Mutations in an antibody Fv modelled against a PqqD family protein

The starting design is an antibody Fv that lays its CDR-H3 loop along a strand and against the neighbouring helices of an HPr-rel-A system PqqD family protein from Ignavibacteria. All structures and binding outcomes here are computational estimates, and none has been measured.

Target sequence: MTNYKLSSNLAISDNGFLFLSTTGETFTVNDIAKVVLMDLKNDINYKSIFDKLLKEYEVEEKILERDLEDFFNQLNVYNLLEEK

Starting design: VH: QVQLVQSGAEVKKPGSSVKVSCKASGGSISYLANSWVRQAPGQGLEWMGWIIPGVGKTNYAQKFQGRVIITADESSNTAYMELNSLKSEDTAVYYCAKEVSDRSGSILYLITGLFGIWGQGTMVTVSS VL: DIVLTQTPLSLPVSLGDQASISCRSSQSLLYYKRNKGFHWYLQKPGQSPKLLIYKASNRASGVPDRFSGSGSGTDFTLKISRVEAEDLGVYFCSQLSSDLDVTFGAGTKLELK

The predicted pose of the binder on its target:
């Protein structure tokens, strides 16, 4: 996770609409995922994103870790990540 | 189990408007497309438009642009379709159809036009 | 606008026959990741449409394995290996365009001879 960034071919709208120009695929995300994606776009590191979400959502650390790992795996499956 | 329940049949006069509701249970309407599709008697399926409420986005078929308004209320988990300036040719069964994800547990939703869940249909009759 | 052309419009069969239904797209659908936006529905008499095949070749939950979908690009086919009475009805193909517009084919009525 620490060696990846969002694909340069991924367009992200302010309202959570995503477009991947290499495939023409369109995605939507929920509000939490939108916050994560905007932080990734601004090159905010994983630990800072994790700590922010842990404070804001009063969630158990293990649950948040699992949910973020699942989200990043989904991003990878759809080719929305690139190596730094 | 996601289910879609639509409002009841309507009889309308030419030039009036109709608003059909579609209430979802067992799943959120927020992040995938909620489409409206109509079927005139003895005819095929005709897509009218969709809404994705959580991103505030609508898309309308060109034929209905300017006559159809698709809205939603996330708090009641209900989508609406309003068709204005009704003509006799608008006599049809109106269906709502909800897109489903081909992956469970996702917070990232690929839009594919995969309408896995359909309402029971609402007959709208337009006659003078 | 993308047009889906189904052939035949009416397909009379006997029970136990093999049936084949064609759907042709006026434009290639490959740009959208090889048929991810192409689906088949069955509408039985007096019922709402139901999803049958998604992403060209994947059977929806509860759909028997006598149904198979194939094709890519512009030409798509739905096959039924042994027609049963519950298979009668109207079959529709659909697609999602790059502009996120939906189009249906005109339908193919599978009916007894």
């Amino acid at each position: 996770m620490t060696n990846y960034k969002l694909s340069s071919n991924l367009a992200i709208s302010d309202n959570g609409f995503l477009f991947l120009s290499t495939t023409g695929e369109t995605f939507t995300v929920n509000d939490i995922a939108k916050v994560v994606l905007m932080d990734l776009k601004n090159d905010i590191n994983y630990k800072s994103i994790f700590d922010k979400l842990l404070k804001e959502y009063e969630v158990e650390e293990k649950i948040l870790e699992r949910d973020l790992e699942d989200f990043f795996n989904q991003l990878n499956v759809y080719n929305l990540l690139e190596e730094k | 189990q996601v289910q879609l329940v639509q409002s009841g049949a309507e009889v309308k006069k030419p030039g009036s408007s109709v608003k059909v509701s579609c209430k979802a249970s067992g799943g959120s309407i927020s992040y995938l497309a909620n489409s409206w599709v109509r079927q005139a008697p003895g005819q095929g399926l005709e897509w009218m438009g969709w809404i994705i409420p959580g991103v505030g986005k609508t898309n309308y078929a060109q034929k209905f642009q300017g006559r159809v308004i698709i809205t939603a209320d996330e708090s009641s988990n209900t989508a609406y379709m309003e068709l204005n300036s009704l003509k006799s040719e608008d006599t049809a069964v109106y269906y709502c159809a909800k897109e489903v994800s081909d992956r469970s547990g996702s917070i990232l939703y690929l839009i594919t036009g995969l309408f896995g869940i359909w309402g029971q249909g609402t007959m709208v009759t337009v006659s003078s | 606008d993308i047009v889906l052309t189904q052939t035949p419009l009416s397909l009379p069969v006997s029970l136990g026959d093999q049936a084949s239904i064609s759907c042709r797209s006026s434009q290639s659908l490959l740009y959208y990741k090889r048929n991810k936006g192409f689906h088949w529905y069955l509408q039985k008499p007096g019922q709402s449409p139901k999803l049958l095949i998604y992403k060209a070749s994947n059977r929806a939950s509860g759909v028997p394995d006598r149904f198979s979908g194939s094709g890519s690009g512009t030409d798509f086919t739905l096959k039924i290996s042994r027609v049963e009475a519950e298979d009668l009805g109207v079959y529709f193909c659909s697609q999602l365009s790059s502009d996120l517009d939906v189009t249906f084919g005109a339908g193919t009525k599978l009916e007894l001879k």

Numbering is sequential along each chain. Binder residues are labelled heavy-chain or light-chain, and unlabelled residues belong to the target.

Heavy-chain Tyr109 and Ile111 pair backbone to backbone with target Thr28 and Thr26. Between and before them, heavy-chain Leu110 and Leu108 rest on a largely hydrophobic surface around Phe27 and Tyr78. CDR-H2 covers Phe17, and light-chain Lys36 forms a salt bridge with Glu25. Each variant is compared with the reference, the best design so far.

The model suggests that heavy-chain Ile111Thr + light-chain Tyr31Ser leaves affinity far lower than before. In the reference, the isoleucine lies over Thr26 and Thr28, and the tyrosine meets Gly24. Both replacements are smaller and polar, so lost nonpolar cover is a plausible cause, but the variant cannot be placed reliably on the target.

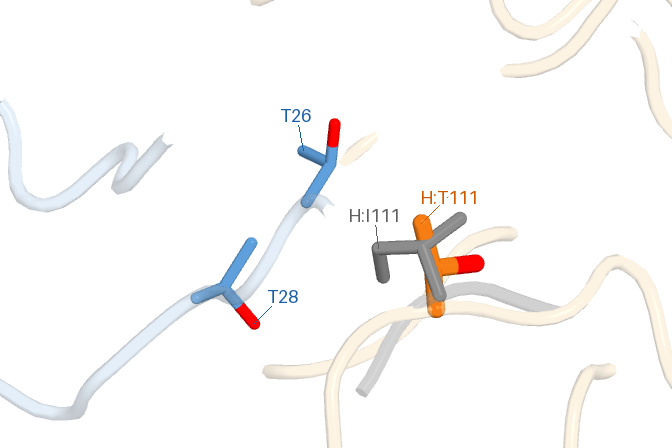
Heavy-chain Ile111Thr overlaid on the reference pose by Thr26 and Thr28, with the old side chain gray, the new one orange and target residues blue. In every panel, a dashed line is a polar contact in that particular model; only those that persist from model to model count as bonds in the text.

The heavy-chain Gly105Ser + light-chain Leu100Gln variant is predicted to bind worse. The serine gains a hydrogen bond to Gln74, and the glutamine still touches Phe17 and Thr26, while heavy-chain Ile107 loses contact with Asn30. A polar amide may suit the Phe17 ring less well than leucine does, although neither mutation is tested alone.

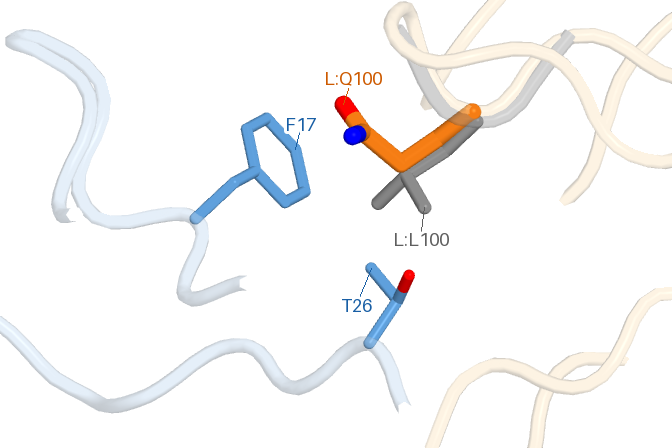
Light-chain Leu100Gln near Phe17 and Thr26, with the old binder overlaid on the new pose.

Given heavy-chain Val55Leu + Leu110Ile, the model expects greatly diminished binding. Heavy-chain Leu55 stays against Gly16, Phe17 and Thr28 but loses Asn15, including a backbone hydrogen bond. Heavy-chain Ile110 keeps the leucine's neighbours, and light-chain Arg34 gains a salt bridge to Glu25. These modest shifts do not readily explain so large a drop.

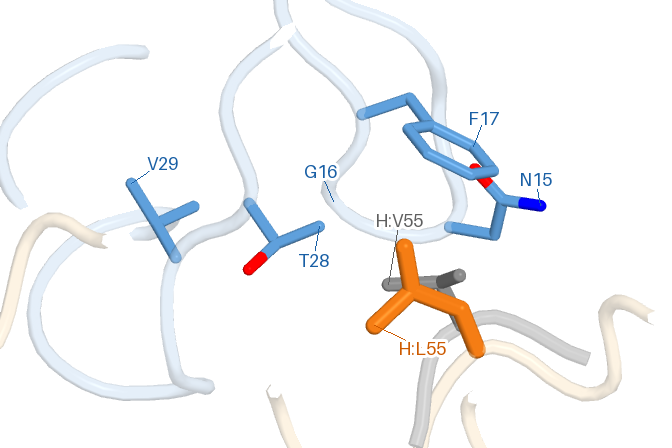
Heavy-chain Val55Leu with Asn15, Gly16, Phe17, Thr28 and Val29.

Checked in silico, heavy-chain Leu108Phe + Tyr109Asn looks like a downgrade. The phenylalanine reaches further, to Leu18 and Val29, but the backbone hydrogen bond to Gln74 disappears. The asparagine keeps the pairing with Thr28, and heavy-chain Arg103 trades Tyr78 for Gln74 and a salt bridge to Asp70. The ring may displace the loop, or the tyrosine may be missed.

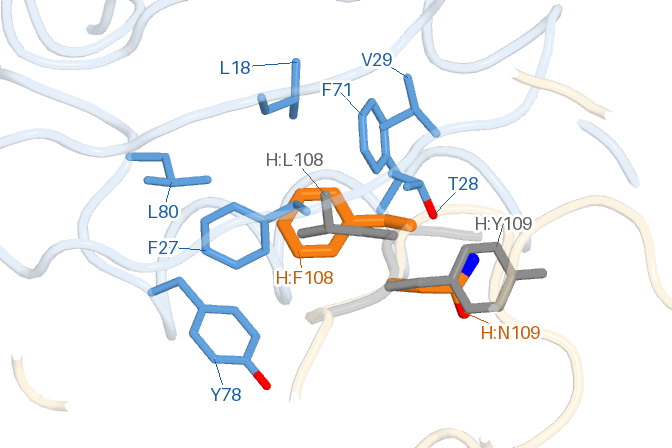
Heavy-chain Leu108Phe + Tyr109Asn among Leu18, Phe27, Thr28, Val29, Phe71, Tyr78 and Leu80.

Where heavy-chain Arg103Phe + Leu108Ser is made, predicted affinity falls steeply, and no dependable binding arrangement emerges. The arginine had lain against Val77 and Tyr78, and the leucine among Phe27, Phe71, Leu75, Tyr78 and Leu80. Serine is too small and polar to fill that hollow, which makes it the likelier cause.

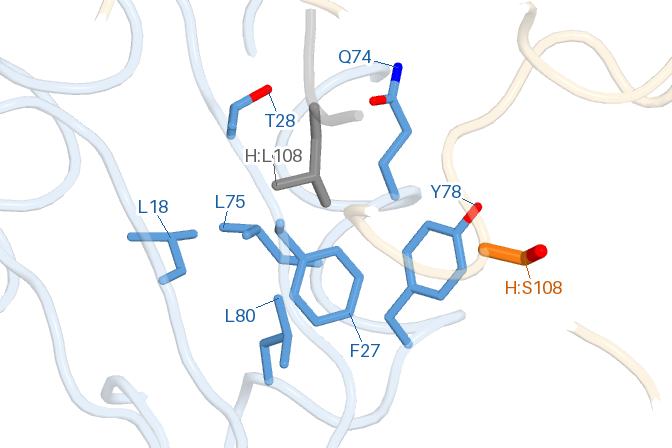
Heavy-chain Leu108Ser overlaid on the reference pose, near Phe27, Gln74, Leu75, Tyr78 and Leu80.

Variant heavy-chain Tyr109Arg behaves in the model as a weaker binder. The backbone pairing with Thr28 survives, and the only contact lost is between heavy-chain Ile107 and Ala33. The contacts say little about why, but the tyrosine ring may help hold the loop in shape.

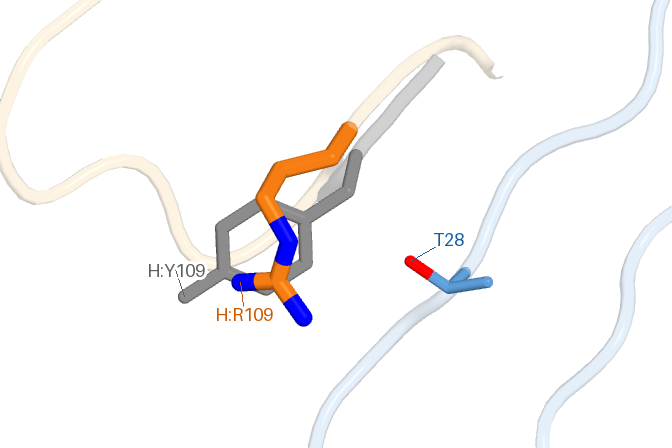
Heavy-chain Tyr109Arg beside Thr28.

The model suggests that heavy-chain Tyr31Phe + Ile111Ser leaves affinity much lower, with the complex too uncertain to interpret. The tyrosine, in CDR-H1, had touched Val29 and Asn30 and hydrogen-bonded to Thr28. Phenylalanine removes only its hydroxyl, whereas serine removes most of the side chain covering Thr26 and Thr28. Suspicion again falls on heavy-chain position 111, without proof.

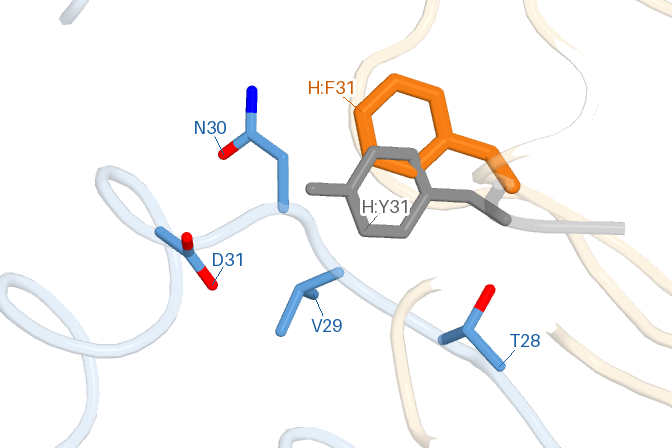
Heavy-chain Tyr31Phe overlaid on the reference pose, near Thr28, Val29, Asn30 and Asp31.

The heavy-chain Asp102Leu + Tyr109Ser variant is predicted to bind far worse and settles into no trustworthy pose. The aspartate had only grazed Tyr78, and the tyrosine had bound Thr28 through its backbone. With so little side-chain contact at stake, a disturbed CDR-H3 conformation is a reasonable guess.

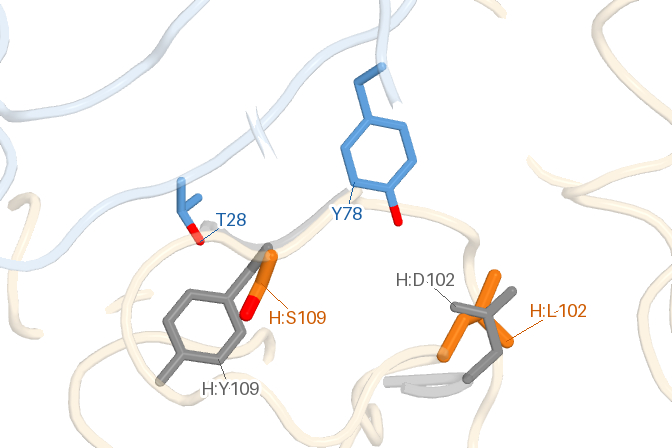
Heavy-chain Asp102Leu + Tyr109Ser with Thr28 and Tyr78.

Given heavy-chain Ser106Ile, the model expects improved binding. The serine had hydrogen-bonded to Gln74, whereas the isoleucine settles among helical residues Ile32, Ala33, Asp67, Leu68 and Phe71. The loop tip rearranges: heavy-chain Ile107 leaves Ala33 and Phe71, and both it and heavy-chain Gly105 gain backbone hydrogen bonds to Asn30. Burying a branched hydrocarbon in this mostly nonpolar pocket apparently outweighs the lost polar bond. The variant becomes the reference.

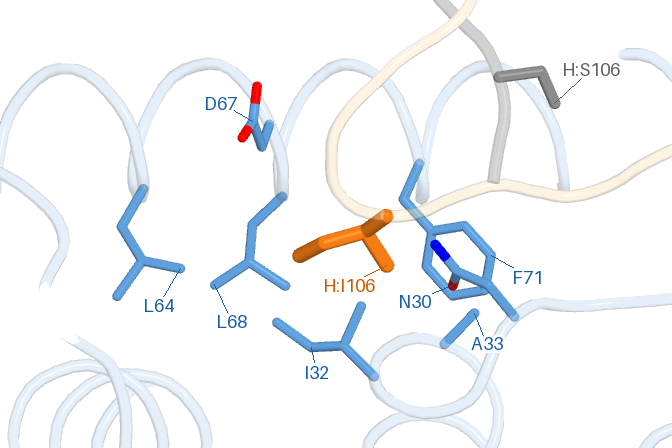
Heavy-chain Ser106Ile among Asn30, Ile32, Ala33, Asp67, Leu68 and Phe71, with the old binder overlaid on the new pose.

Checked in silico, heavy-chain Gly105Leu + Ile107Thr looks like an upgrade. The leucine reaches Val59, Ile63 and Asp67, which glycine had no side chain to do, and adds a backbone hydrogen bond to Asp67. The threonine keeps the isoleucine's backbone bonds to Asn30 and adds others through its hydroxyl. Some peripheral contacts go, including that of light-chain Tyr31 with Gly24. Either mutation could supply the gain, and both are carried forward.

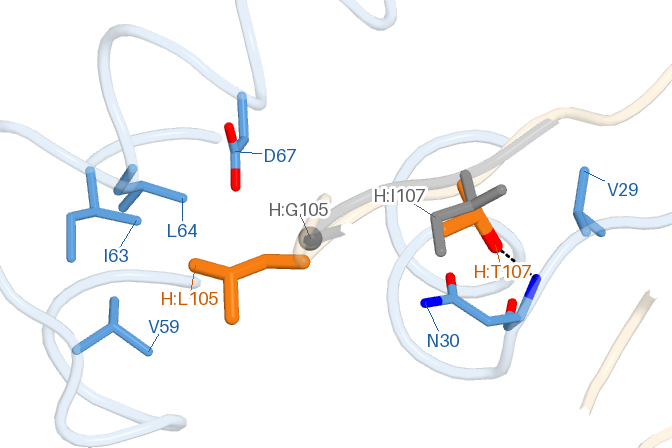
Heavy-chain Gly105Leu + Ile107Thr with Asn30, Val59, Ile63 and Asp67.

Where heavy-chain Ile52Ser is made, computed affinity drops sharply. The isoleucine had pressed against Thr28, while the serine touches Phe17 instead. Heavy-chain Val55 also loses Thr28, and heavy-chain Tyr31 loses Val29 and its hydrogen bond to Thr28. The isoleucine's bulk thus seems to keep both CDR-H1 and CDR-H2 seated on the strand.

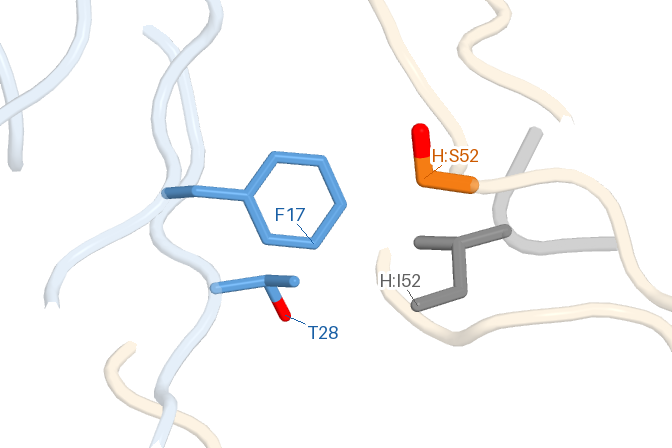
Heavy-chain Ile52Ser beside Phe17 and Thr28.

Variant heavy-chain Ser104Val + Leu110Ser behaves in the model as a severely compromised binder. The valine, like the serine it replaces, only brushes Asp67. Heavy-chain Ser110 still meets Phe27 and Tyr78 but no longer Glu25, and heavy-chain Leu105 slips off Ile63. Poorer cover of the aromatic rings by a small polar side chain is a likely contributor.

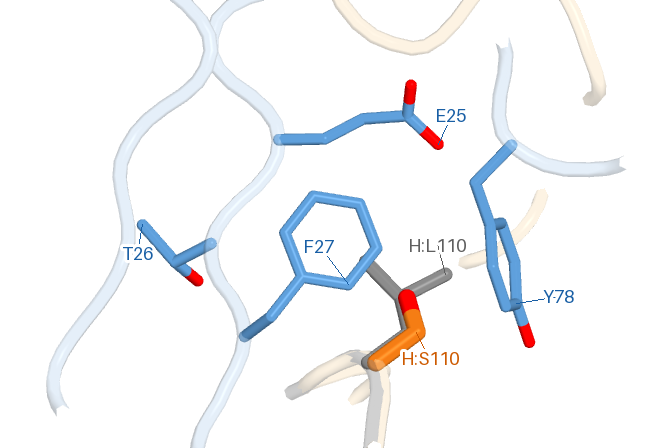
Heavy-chain Leu110Ser with Glu25, Thr26, Phe27 and Tyr78.

The model suggests that heavy-chain Leu105His leaves affinity far lower. The histidine keeps a backbone hydrogen bond to Asn30 but gives up Val59, Ile63 and Asp67. Heavy-chain Thr107 loses much of its bonding to Asn30, and both it and heavy-chain Ile106 bond to Gln74. A flat, polar ring appears to suit the aliphatic patch poorly, letting the loop tip shift.

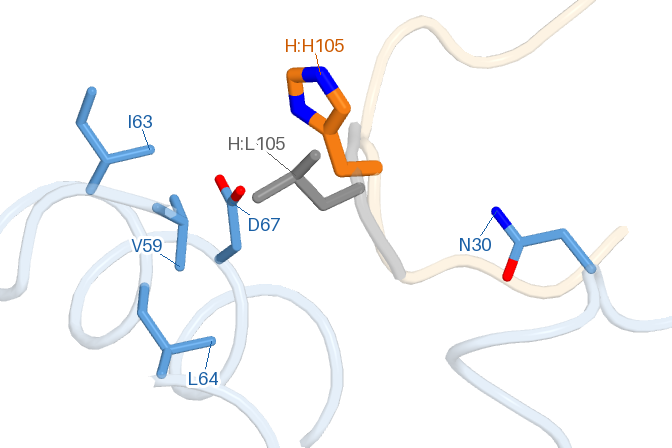
Heavy-chain Leu105His with Asn30, Val59, Ile63 and Asp67.

The heavy-chain Gly116Glu + light-chain Tyr31Phe variant is predicted to bind better, and it becomes the reference. Heavy-chain position 116 has no persistent target contact before or after. The light-chain tyrosine had skimmed Thr23, and the phenylalanine only skims Thr23 and Gly24. The contacts do not account for the gain, which may be indirect.

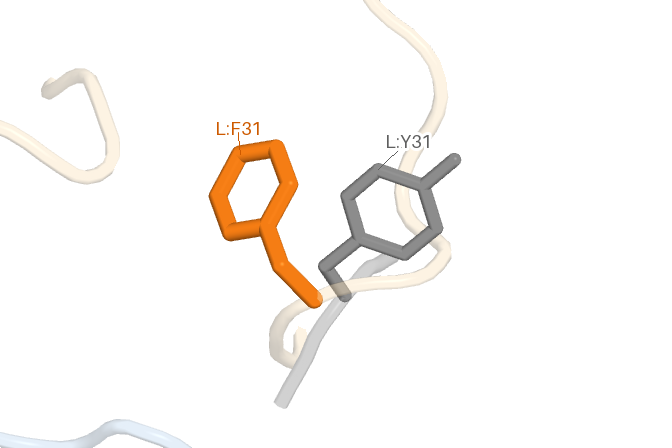
Light-chain Tyr31Phe, with no target residue near enough to be drawn.

Given heavy-chain Leu108Gln + Ile111Gly, the model expects greatly diminished binding and finds no reliable placement. Glutamine brings an amide to the leucine's hydrophobic hollow. Glycine removes the side chain covering Phe17, Thr26 and Thr28, and may loosen the strand pairing. Either could be enough.

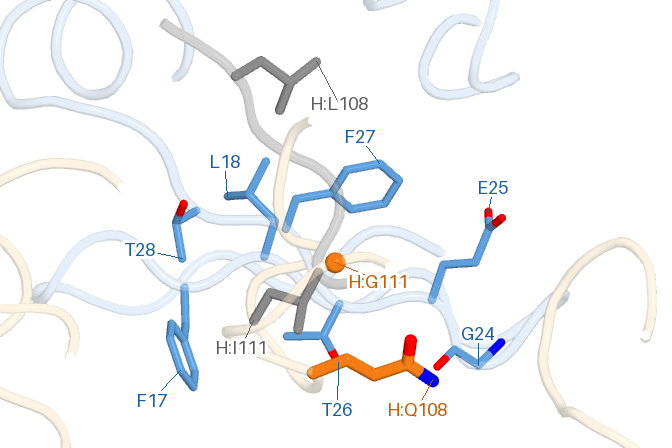
Heavy-chain Leu108Gln + Ile111Gly overlaid on the reference pose, near Phe17, Leu18, Thr26, Phe27 and Thr28.

Checked in silico, heavy-chain Thr107Leu looks about neutral, so the threonine stays. Leucine loses the side-chain hydrogen bond to Asn30 but keeps the backbone bonds and remains against that residue. The hydroxyl therefore seems dispensable, which hints that heavy-chain Gly105Leu supplied more of their earlier joint gain.

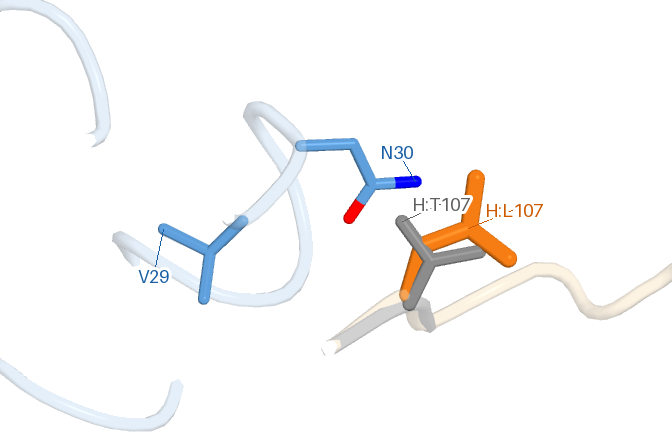
Heavy-chain Thr107Leu beside Val29 and Asn30.

The best design overall carries heavy-chain Gly105Leu + Ser106Ile + Ile107Thr + Gly116Glu and light-chain Tyr31Phe. It is predicted to bind far better than the starting design, and its interface is modelled with confidence.

Final design: VH: QVQLVQSGAEVKKPGSSVKVSCKASGGSISYLANSWVRQAPGQGLEWMGWIIPGVGKTNYAQKFQGRVIITADESSNTAYMELNSLKSEDTAVYYCAKEVSDRSLITLYLITGLFEIWGQGTMVTVSS VL: DIVLTQTPLSLPVSLGDQASISCRSSQSLLFYKRNKGFHWYLQKPGQSPKLLIYKASNRASGVPDRFSGSGSGTDFTLKISRVEAEDLGVYFCSQLSSDLDVTFGAGTKLELK

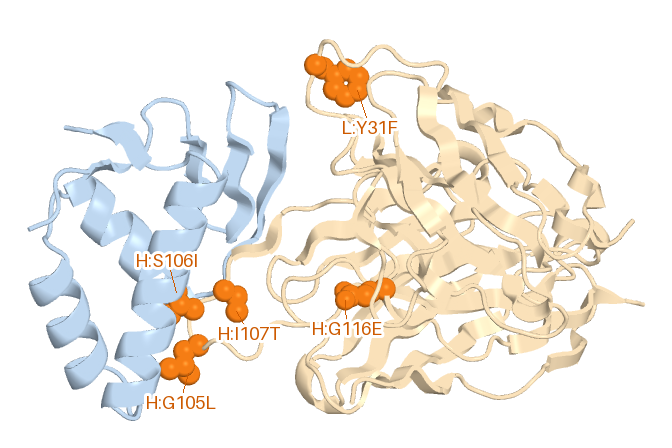
The final complex, with the target pale blue, the binder pale orange and side chains that differ from the start as orange spheres.

The predictions favor a CDR-H3 whose backbone bonds to target Thr26, Thr28 and Asn30 while aliphatic side chains fill the adjacent hydrophobic surfaces. Single mutations support heavy-chain Leu105 against Val59 and Ile63, heavy-chain Ile106 among Ile32, Leu68 and Phe71, and heavy-chain Ile52 over Thr28. They also favor tyrosine over arginine at heavy-chain position 109, whereas heavy-chain position 107 accepts threonine or leucine. Paired mutations argue, less directly, for keeping heavy-chain Leu108 and Leu110 around Phe27 and Tyr78, and heavy-chain Ile111 over Thr26 and Thr28. The changes to avoid are small or polar replacements at these hydrophobic anchors. Even similar hydrophobic substitutions deserve caution, and an added salt bridge or hydrogen bond does not by itself signal better predicted binding.